Interviewer: The target is ornithine decarboxylase antizyme from Caenorhabditis: MPNETRAIVSAVSPNWQVGAINEKTLALMVPHDQPVLGISKKNFVDLLEFAEDKLEMERVLAIFEKSRINPTEGFPRTLRYVGFRPYAIDEHPASFPADKYFIMSYKV

The starting nanobody, numbered sequentially along its chain, is: QVQLQESGGGLVQAGGSLRLSCAASGSSIEDDTVGWYRQAPGKQREFVAISLFEFTEYAGSVKGRFTISRDNAKNTVYLQMNSLEPEDTAVYYCNVKTLKGDYWGQGTQVTVSA

This is the structural model for those sequences.
Amino acid sequence: MPNETRAIVSAVSPNWQVGAINEKTLALMVPHDQPVLGISKKNFVDLLEFAEDKLEMERVLAIFEKSRINPTEGFPRTLRYVGFRPYAIDEHPASFPADKYFIMSYKV
Amino acid sequence: QVQLQESGGGLVQAGGSLRLSCAASGSSIEDDTVGWYRQAPGKQREFVAISLFEFTEYAGSVKGRFTISRDNAKNTVYLQMNSLEPEDTAVYYCNVKTLKGDYWGQGTQVTVSA
């Protein structure tokens, strides 16, 4: 993972992990207890623009532990307003099966 | 570019154990999806195990017997194979999916005798 990519994700939140699903899809591991007011919208939009423009990604995933998240409130609801949508169950990466993970997707 | 070199394959009796290693060079694979696949003679390559960070998933046929792990300091991925069965006989391939490409090792032969 390039240092610049880690720095941009860390500027959004130091508690997020960033990884590669493949050459087209970036994964963000988001803690189940991510506060709604704990990130800058500007920094998050900058991350999404960086993913599109510099990394040439097609998709960004926000990944949550399903048993510990309520997808209708809190941070997942905030992600809807940014443009994330629930990811289809049959499209989940093999590392993150739908019985264990809730995923929201942003198509860049 | 990432270059992958597998090792640790060989002949083992049923019920035995083997540990496969996949050493990566060229760049760090710490934040990349890594996996193990296998191909038996006359069959298609099949999924065995996959991991990103601490998260892992396994094929049903190996769950509970095989463990994928990594050592980021050595830039190396492992597959610990316990309770081996003759049906586990195959060439095992390491795979790494990065933001720059999808990379495969050369394969290492595992043969499980009755």
């Amino acid at each position: 993972m390039p240092n610049e990519t880690r720095a941009i994700v860390s500027a959004v939140s130091p508690n997020w992990q960033v990884g590669a699903i493949n050459e087209k899809t970036l994964a963000l591991m988001v803690p189940h207890d991510q506060p709604v007011l704990g990130i800058s919208k500007k920094n998050f939009v900058d991350l999404l623009e960086f993913a599109e423009d510099k990394l040439e990604m097609e998709r960004v995933l926000a990944i949550f532990e399903k048993s510990r998240i309520n997808p209708t409130e809190g941070f997942p609801r905030t992600l809807r307003y940014v443009g994330f949508r629930p990811y289809a169950i049959d499209e989940h990466p093999a590392s993150f099966p739908a019985d264990k993970y809730f995923i929201m997707s942003y198509k860049v | 570019q990432v270059q992958l070199q597998e090792s640790g394959g060989g002949l083992v009796q049923a019920g035995g154990s083997l540990r496969l290693s996949c050493a990566a060079s060229g760049s760090s694979i710490e934040d990349d999806t890594v996996g193990w696949y296998r191909q038996a003679p006359g069959k298609q390559r099949e999924f065995v195990a996959i991991s990103l960070f601490e998260f892992t998933e396994y094929a049903g046929s190996v769950k509970g017997r095989f463990t994928i792990s990594r050592d980021n300091a050595k830039n190396t991925v492992y597959l610990q194979m316990n309770s081996l069965e003759p049906e586990d006989t195959a060439v095992y391939y390491c795979n790494v999916k990065t933001l720059k490409g999808d990379y495969w090792g050369q394969g290492t032969q595992v043969t499980v005798s009755a």

Designer: All the structures and binding effects here come from computation, not measurement.

Interviewer: Is binding to the target worse or better with T33S?

Designer: Far worse, by prediction. The binder's T33, in CDR1, hydrogen-bonds to the backbone of A20 on a target strand. With serine, no reliable binding pose emerges. The hydroxyl survives the swap, so threonine's methyl group or its branched, strand-favoring shape may be what matters.

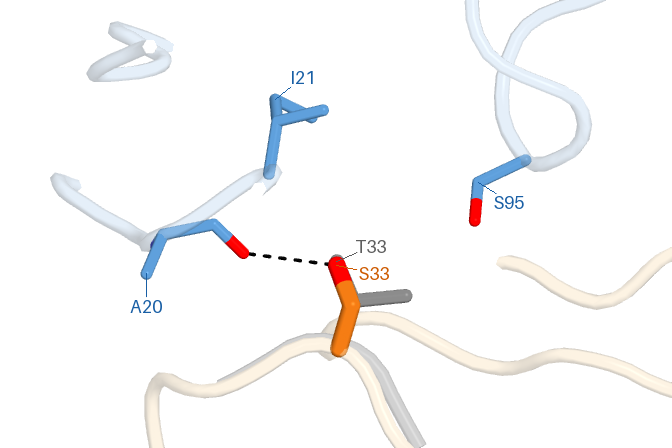
T33S near target A20, I21 and S95, with the old side chain gray, the new one orange and target residues blue. Throughout, dashed lines are the polar contacts of just the one model drawn; only those that persist from model to model count as bonds in the text.

Interviewer: Predict the consequence of L52F for target engagement.

Designer: Probably much weaker engagement. L52, in CDR2, rests against the target's F96, and the mutant has no dependable placement. A rigid ring may not fit where leucine does.

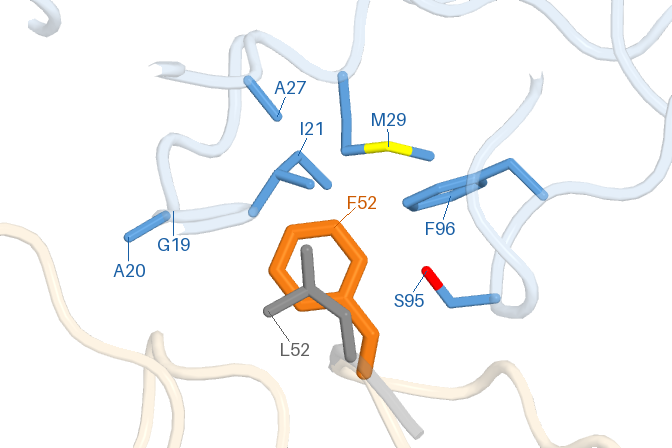
L52F among target G19, A20, M29 and F96.

Interviewer: Rank L99M against the running best: which binds more strongly?

Designer: Neither; they look equivalent in the prediction, so leucine stays. In CDR3, L99 sits against the target's M1, A20, L26, L55 and M57. Methionine gives up A20 and L26 but reaches P2, suggesting that this greasy patch tolerates another hydrophobic shape.

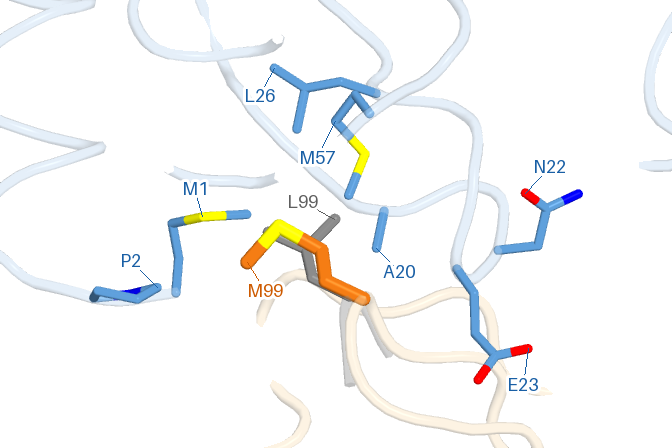
L99M near target M1, P2, L26 and M57.

Interviewer: Suppose T33D were introduced. What would happen to binding?

Designer: It would probably weaken sharply. The bonds to target A20 give way to an uncertain pose. Like serine, aspartate lacks threonine's branching, and it also brings a charge that may be costly beside the paired backbones.

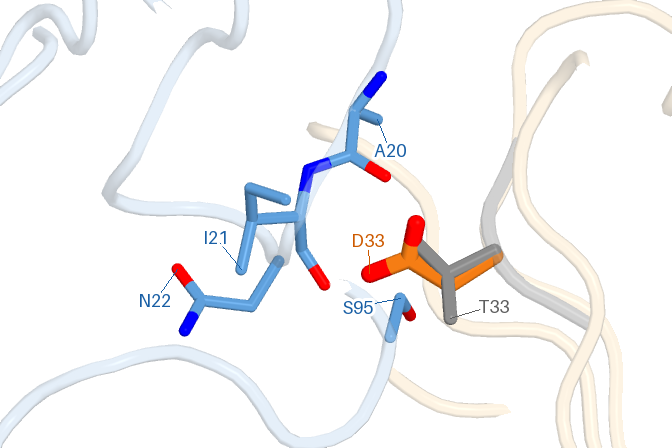
T33D laid onto the earlier design's pose, near target A20, I21 and N22.

Interviewer: Does L99D make binding worse or better?

Designer: Much worse, as modelled, with no convincing complex. A carboxylate would have to shed water to sit among the target's M1, L55 and M57, probably with little in return.

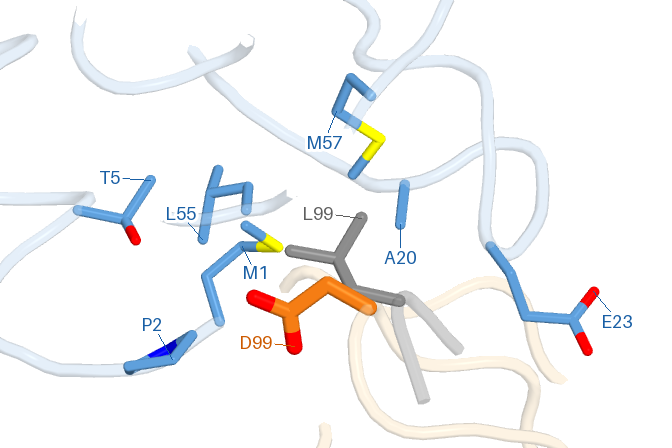
L99D beside target M1, L55 and M57.

Interviewer: What do you predict for engagement with I50H?

Designer: Probably a large loss. I50, in CDR2, lies against the target loop at A94 and S95. With histidine the binder finds no clear position, perhaps because a flat, polar ring is a poor substitute for isoleucine there.

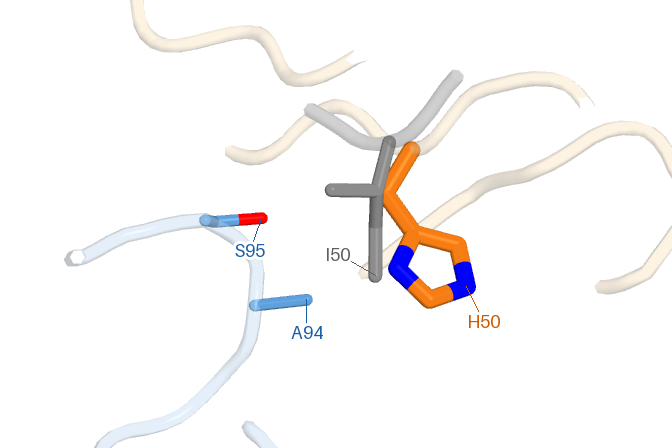
I50H next to target A94 and S95.

Interviewer: Which binds more strongly, D31F or the running best?

Designer: The mutant is predicted to be stronger and becomes the running best. D31, in CDR1, touches the target's M1 and forms a salt bridge with R6, on a helix. Phenylalanine lies against both and keeps the backbone bond to A20, while the binder's L52 picks up target G19. Covering those long side chains may repay the lost charge pair.

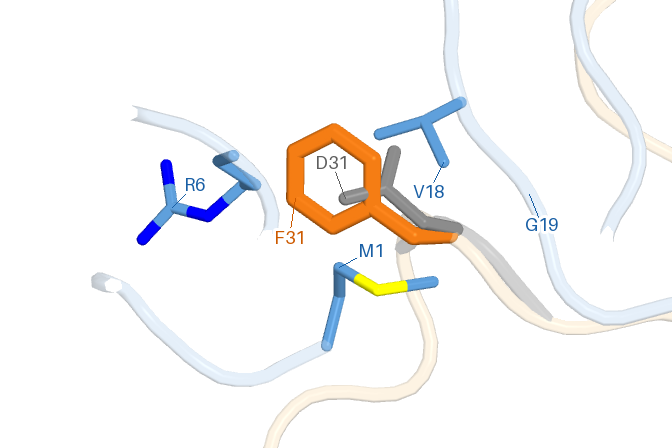
D31F with target M1, R6, V18 and G19.

Interviewer: What would happen if T98K were introduced?

Designer: Binding would probably fall steeply, as the model cannot place this mutant with confidence. T98, in CDR3, bonds backbone to backbone with the target's E23. Lysine could in principle do that too, so the contacts leave the loss unexplained.

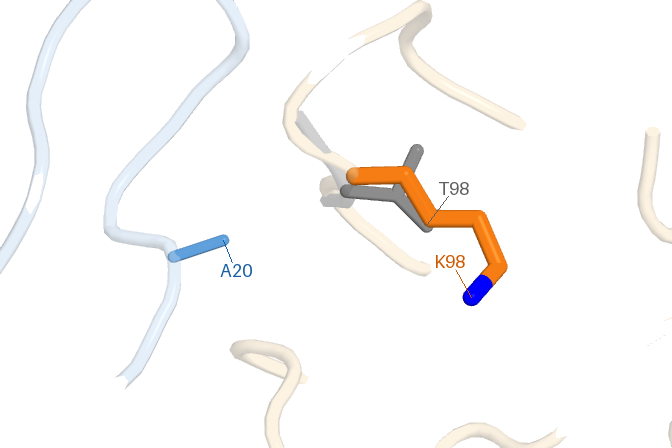
T98K near target A20.

Interviewer: Is binding worse or better with L99N?

Designer: Far worse, the prediction says. Asparagine still touches the target's M1, L55 and M57 and adds a hydrogen bond to the L55 backbone, but loses A20 and L26. Taken with methionine and aspartate, this suggests the site needs hydrophobic bulk, and removing the charge is not enough.

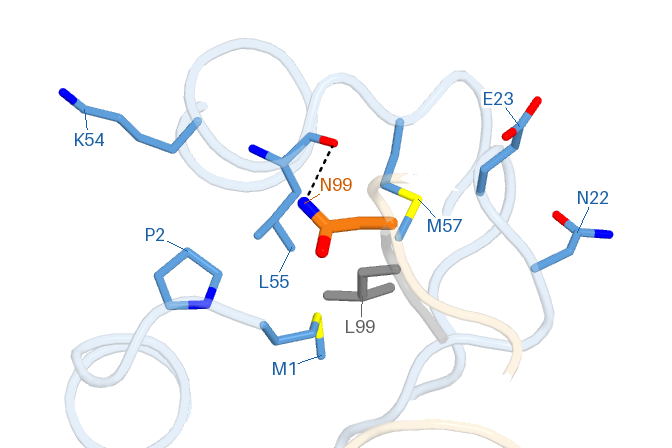
L99N near target M1, L55 and M57.

Interviewer: Predict the consequence of E54G.

Designer: Probably stronger engagement, so it joins D31F in the running best. E54, in CDR2, only grazes the target's Q17, and glycine makes no lasting contact. The neighboring F53, however, gains target A27 and F96, while L52 lets go of G19. Glycine's flexibility may help the loop settle.

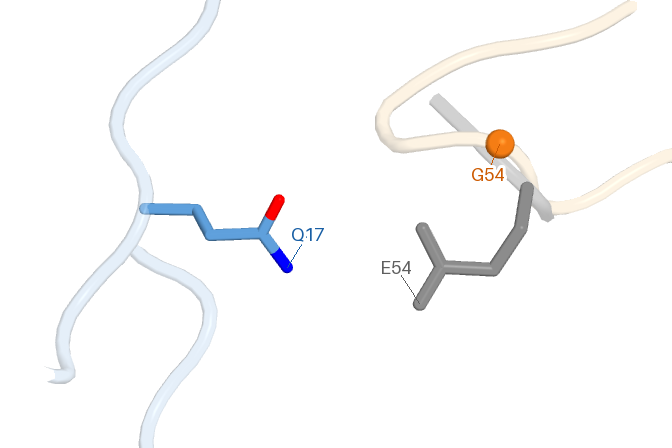
E54G beside target Q17.

Interviewer: How does E57D rank against the running best?

Designer: The running best is predicted to bind far more strongly. E57, in CDR2, lies along the target's S95 and P97 and forms a salt bridge with K100. Aspartate loses all of that and merely brushes A94. The charge is the same, so the likely problem is being one carbon short.

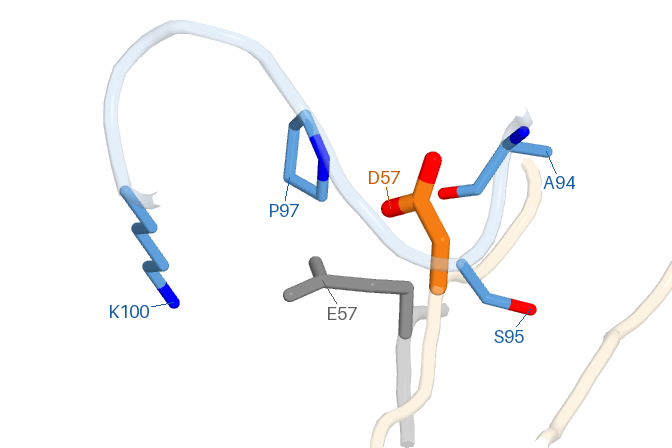
E57D with target A94, S95, P97 and K100.

Interviewer: Suppose the binder carried F53P. What then?

Designer: Binding would probably weaken greatly. F53 spreads across the target's strand residues Q17, V18, G19, A27 and M29, plus F96, whereas proline hardly reaches Q17. The pose shifts, and the binder's F31 and T33 both lose their backbone bonds to target A20. Losing the ring and constraining the loop could each contribute.

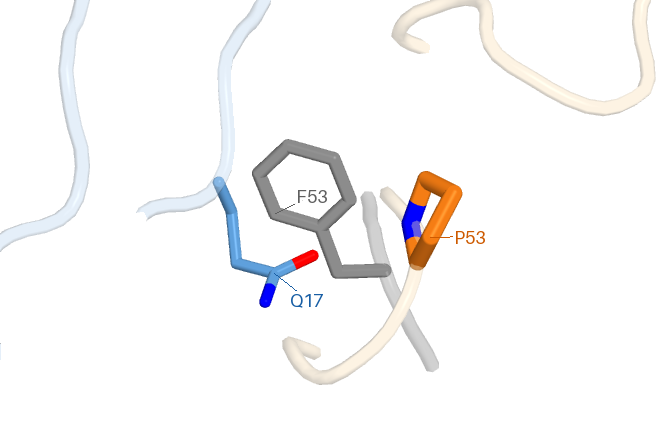
F53P near target Q17, with the old binder laid onto the new pose.

Interviewer: Worse or better with T33R?

Designer: Predicted to be far worse, with no trustworthy pose to replace the pairing at target A20. Small, acidic and now long basic replacements all fare badly, which points to a need for threonine's particular shape and hydroxyl.

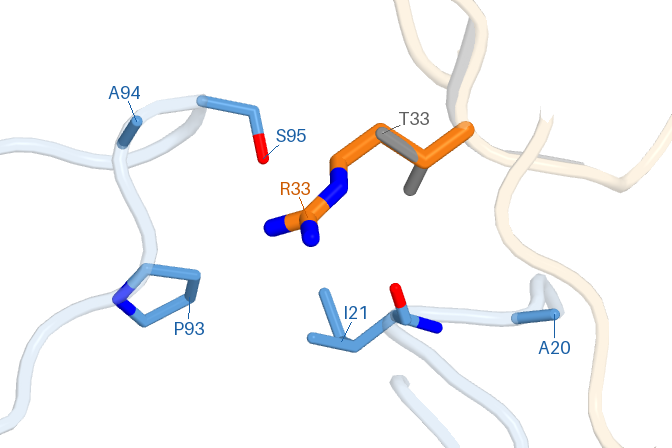
T33R laid onto the earlier design's pose, near target A20, I21 and S95.

Interviewer: What do you expect from reverting position 31 with F31D?

Designer: Probably weaker engagement, so phenylalanine stays. Aspartate restores the salt bridge to target R6 and keeps M1 and A20, but the ring's cover over R6 goes, and the binder's E57 no longer nestles against target K100. In this design, packing seems worth more than the charge pair.

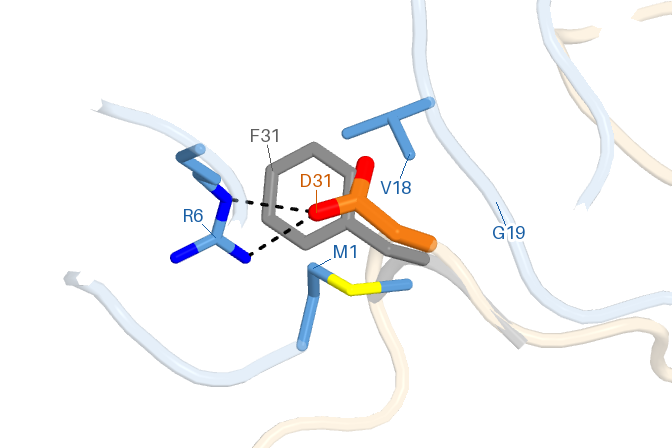
F31D with target M1, R6, V18 and G19.

Interviewer: Rank F55K against the running best.

Designer: The mutant appears far stronger in the prediction and takes over as the running best. F55, in CDR2, contacts the target's M29, F96 and Y101. Lysine gives up M29 and Y101, keeps F96 and forms a salt bridge with E65 on a target strand, while the binder's L52 regains target G19. Lysine plausibly serves twice, its carbon chain against the ring and its charged tip against the acid.

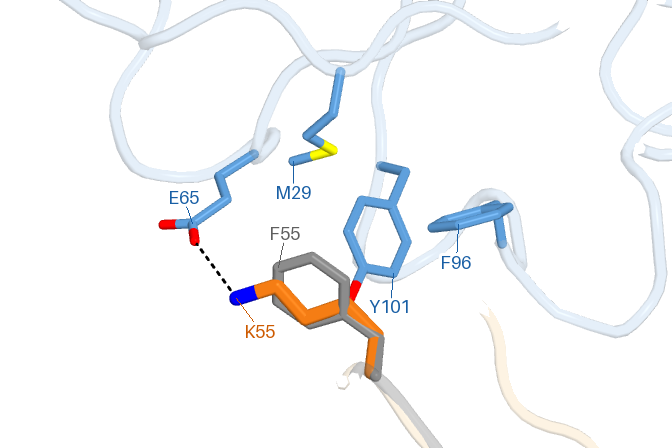
F55K among target M29, E65, F96 and Y101.

Interviewer: What would L52M do to binding?

Designer: It would probably weaken it a great deal. Methionine keeps leucine's contacts with the target's G19 and F96 and adds A20 and I21, so no missing contact accounts for the result. Touching more residues need not mean fitting better.

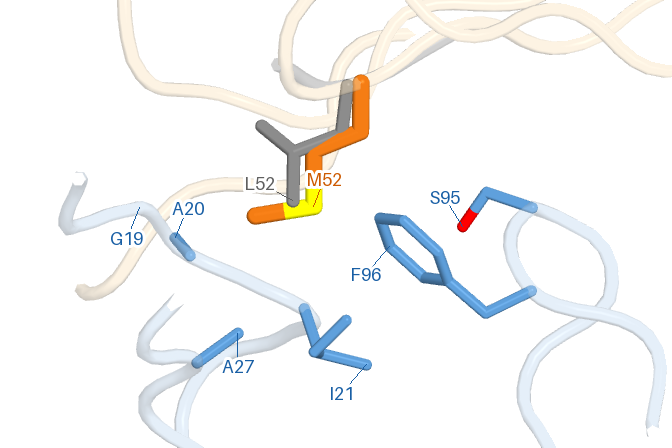
L52M near target G19, A20, I21 and F96.

Interviewer: And is binding worse or better with L52Y?

Designer: Far worse by prediction, and the pose becomes uncertain. With both rings and methionine disfavored, the space between the target's G19 and F96 seems to suit leucine's compact, branched shape.

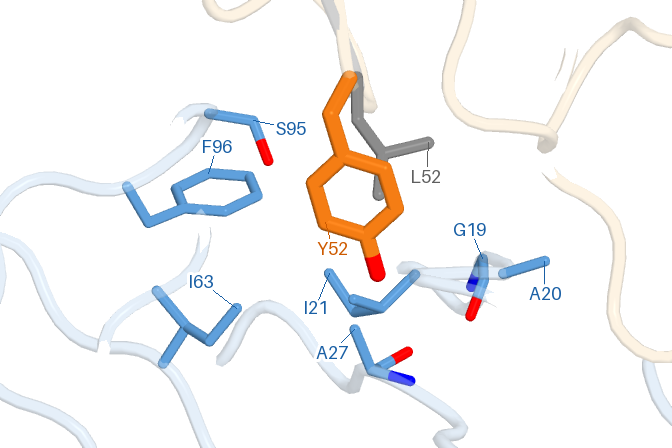
L52Y laid onto the earlier design's pose, near target G19, I21 and F96.

Interviewer: Predict the effect of I50E on engagement.

Designer: Probably weaker engagement. Glutamate keeps the target's A94 and S95 and adds hydrogen bonds to the S95 backbone and side chain, though the binder's L52 loses target G19. Those bonds may not repay the cost of partly burying a charge. As with histidine, the polar option trails isoleucine.

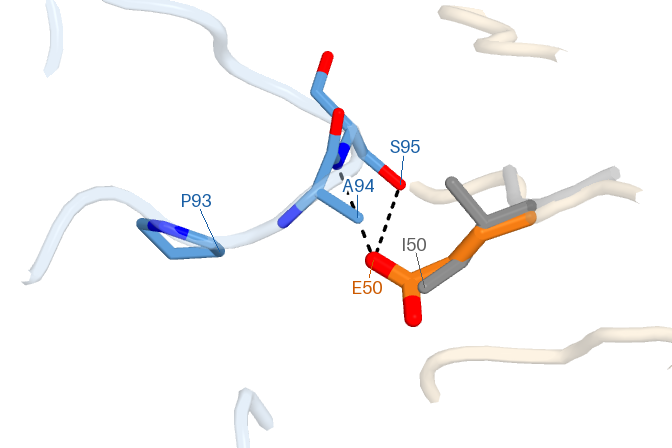
I50E beside target P93, A94 and S95.

Interviewer: With K55 now in place, which binds more strongly, F31D or the running best?

Designer: Neither; they are predicted to be about equal, and F31 is kept. Aspartate again trades packing on target R6 for a salt bridge, retaining M1 and A20. The ring's advantage therefore seems to depend on the rest of the binder.

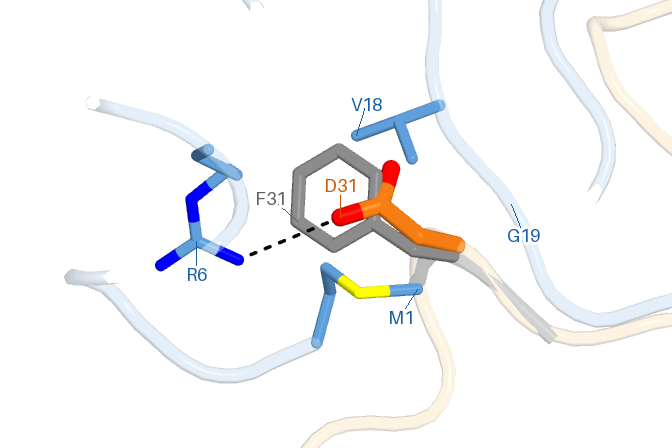
F31D near target M1, R6, V18 and G19.

Interviewer: Which design comes out best overall?

Designer: The one carrying D31F, E54G and F55K, predicted to bind far better than the start, with a confidently modelled interface. Its sequence is: QVQLQESGGGLVQAGGSLRLSCAASGSSIEFDTVGWYRQAPGKQREFVAISLFGKTEYAGSVKGRFTISRDNAKNTVYLQMNSLEPEDTAVYYCNVKTLKGDYWGQGTQVTVSA

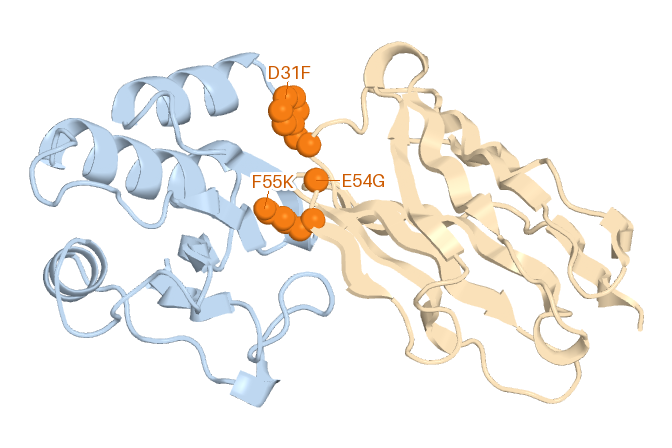
The final complex, with the target pale blue, the binder pale orange and the side chains that differ from the start as orange spheres.

Interviewer: So what does this target want from a binder?

Designer: The predictions favor backbone pairing with the target's A20 through binder positions 31 and 33, and with its E23 through position 98, keeping threonine at 33 and 98. Around that, they favor well-fitted hydrophobic side chains: isoleucine at 50 against target A94 and S95, leucine at 52 between G19 and F96, phenylalanine at 53 across the strands, and leucine or methionine at 99 by M1, L55 and M57.

They also favor charges long enough to reach their partners, with lysine at 55 for target E65 and glutamate at 57 for target K100. Glycine suits 54, and 31 takes phenylalanine or, with K55 present, aspartate. They disfavor polar side chains at 50 and 99, rings or methionine at 52, proline at 53, a shorter acid at 57, and replacing either threonine with the residues tried.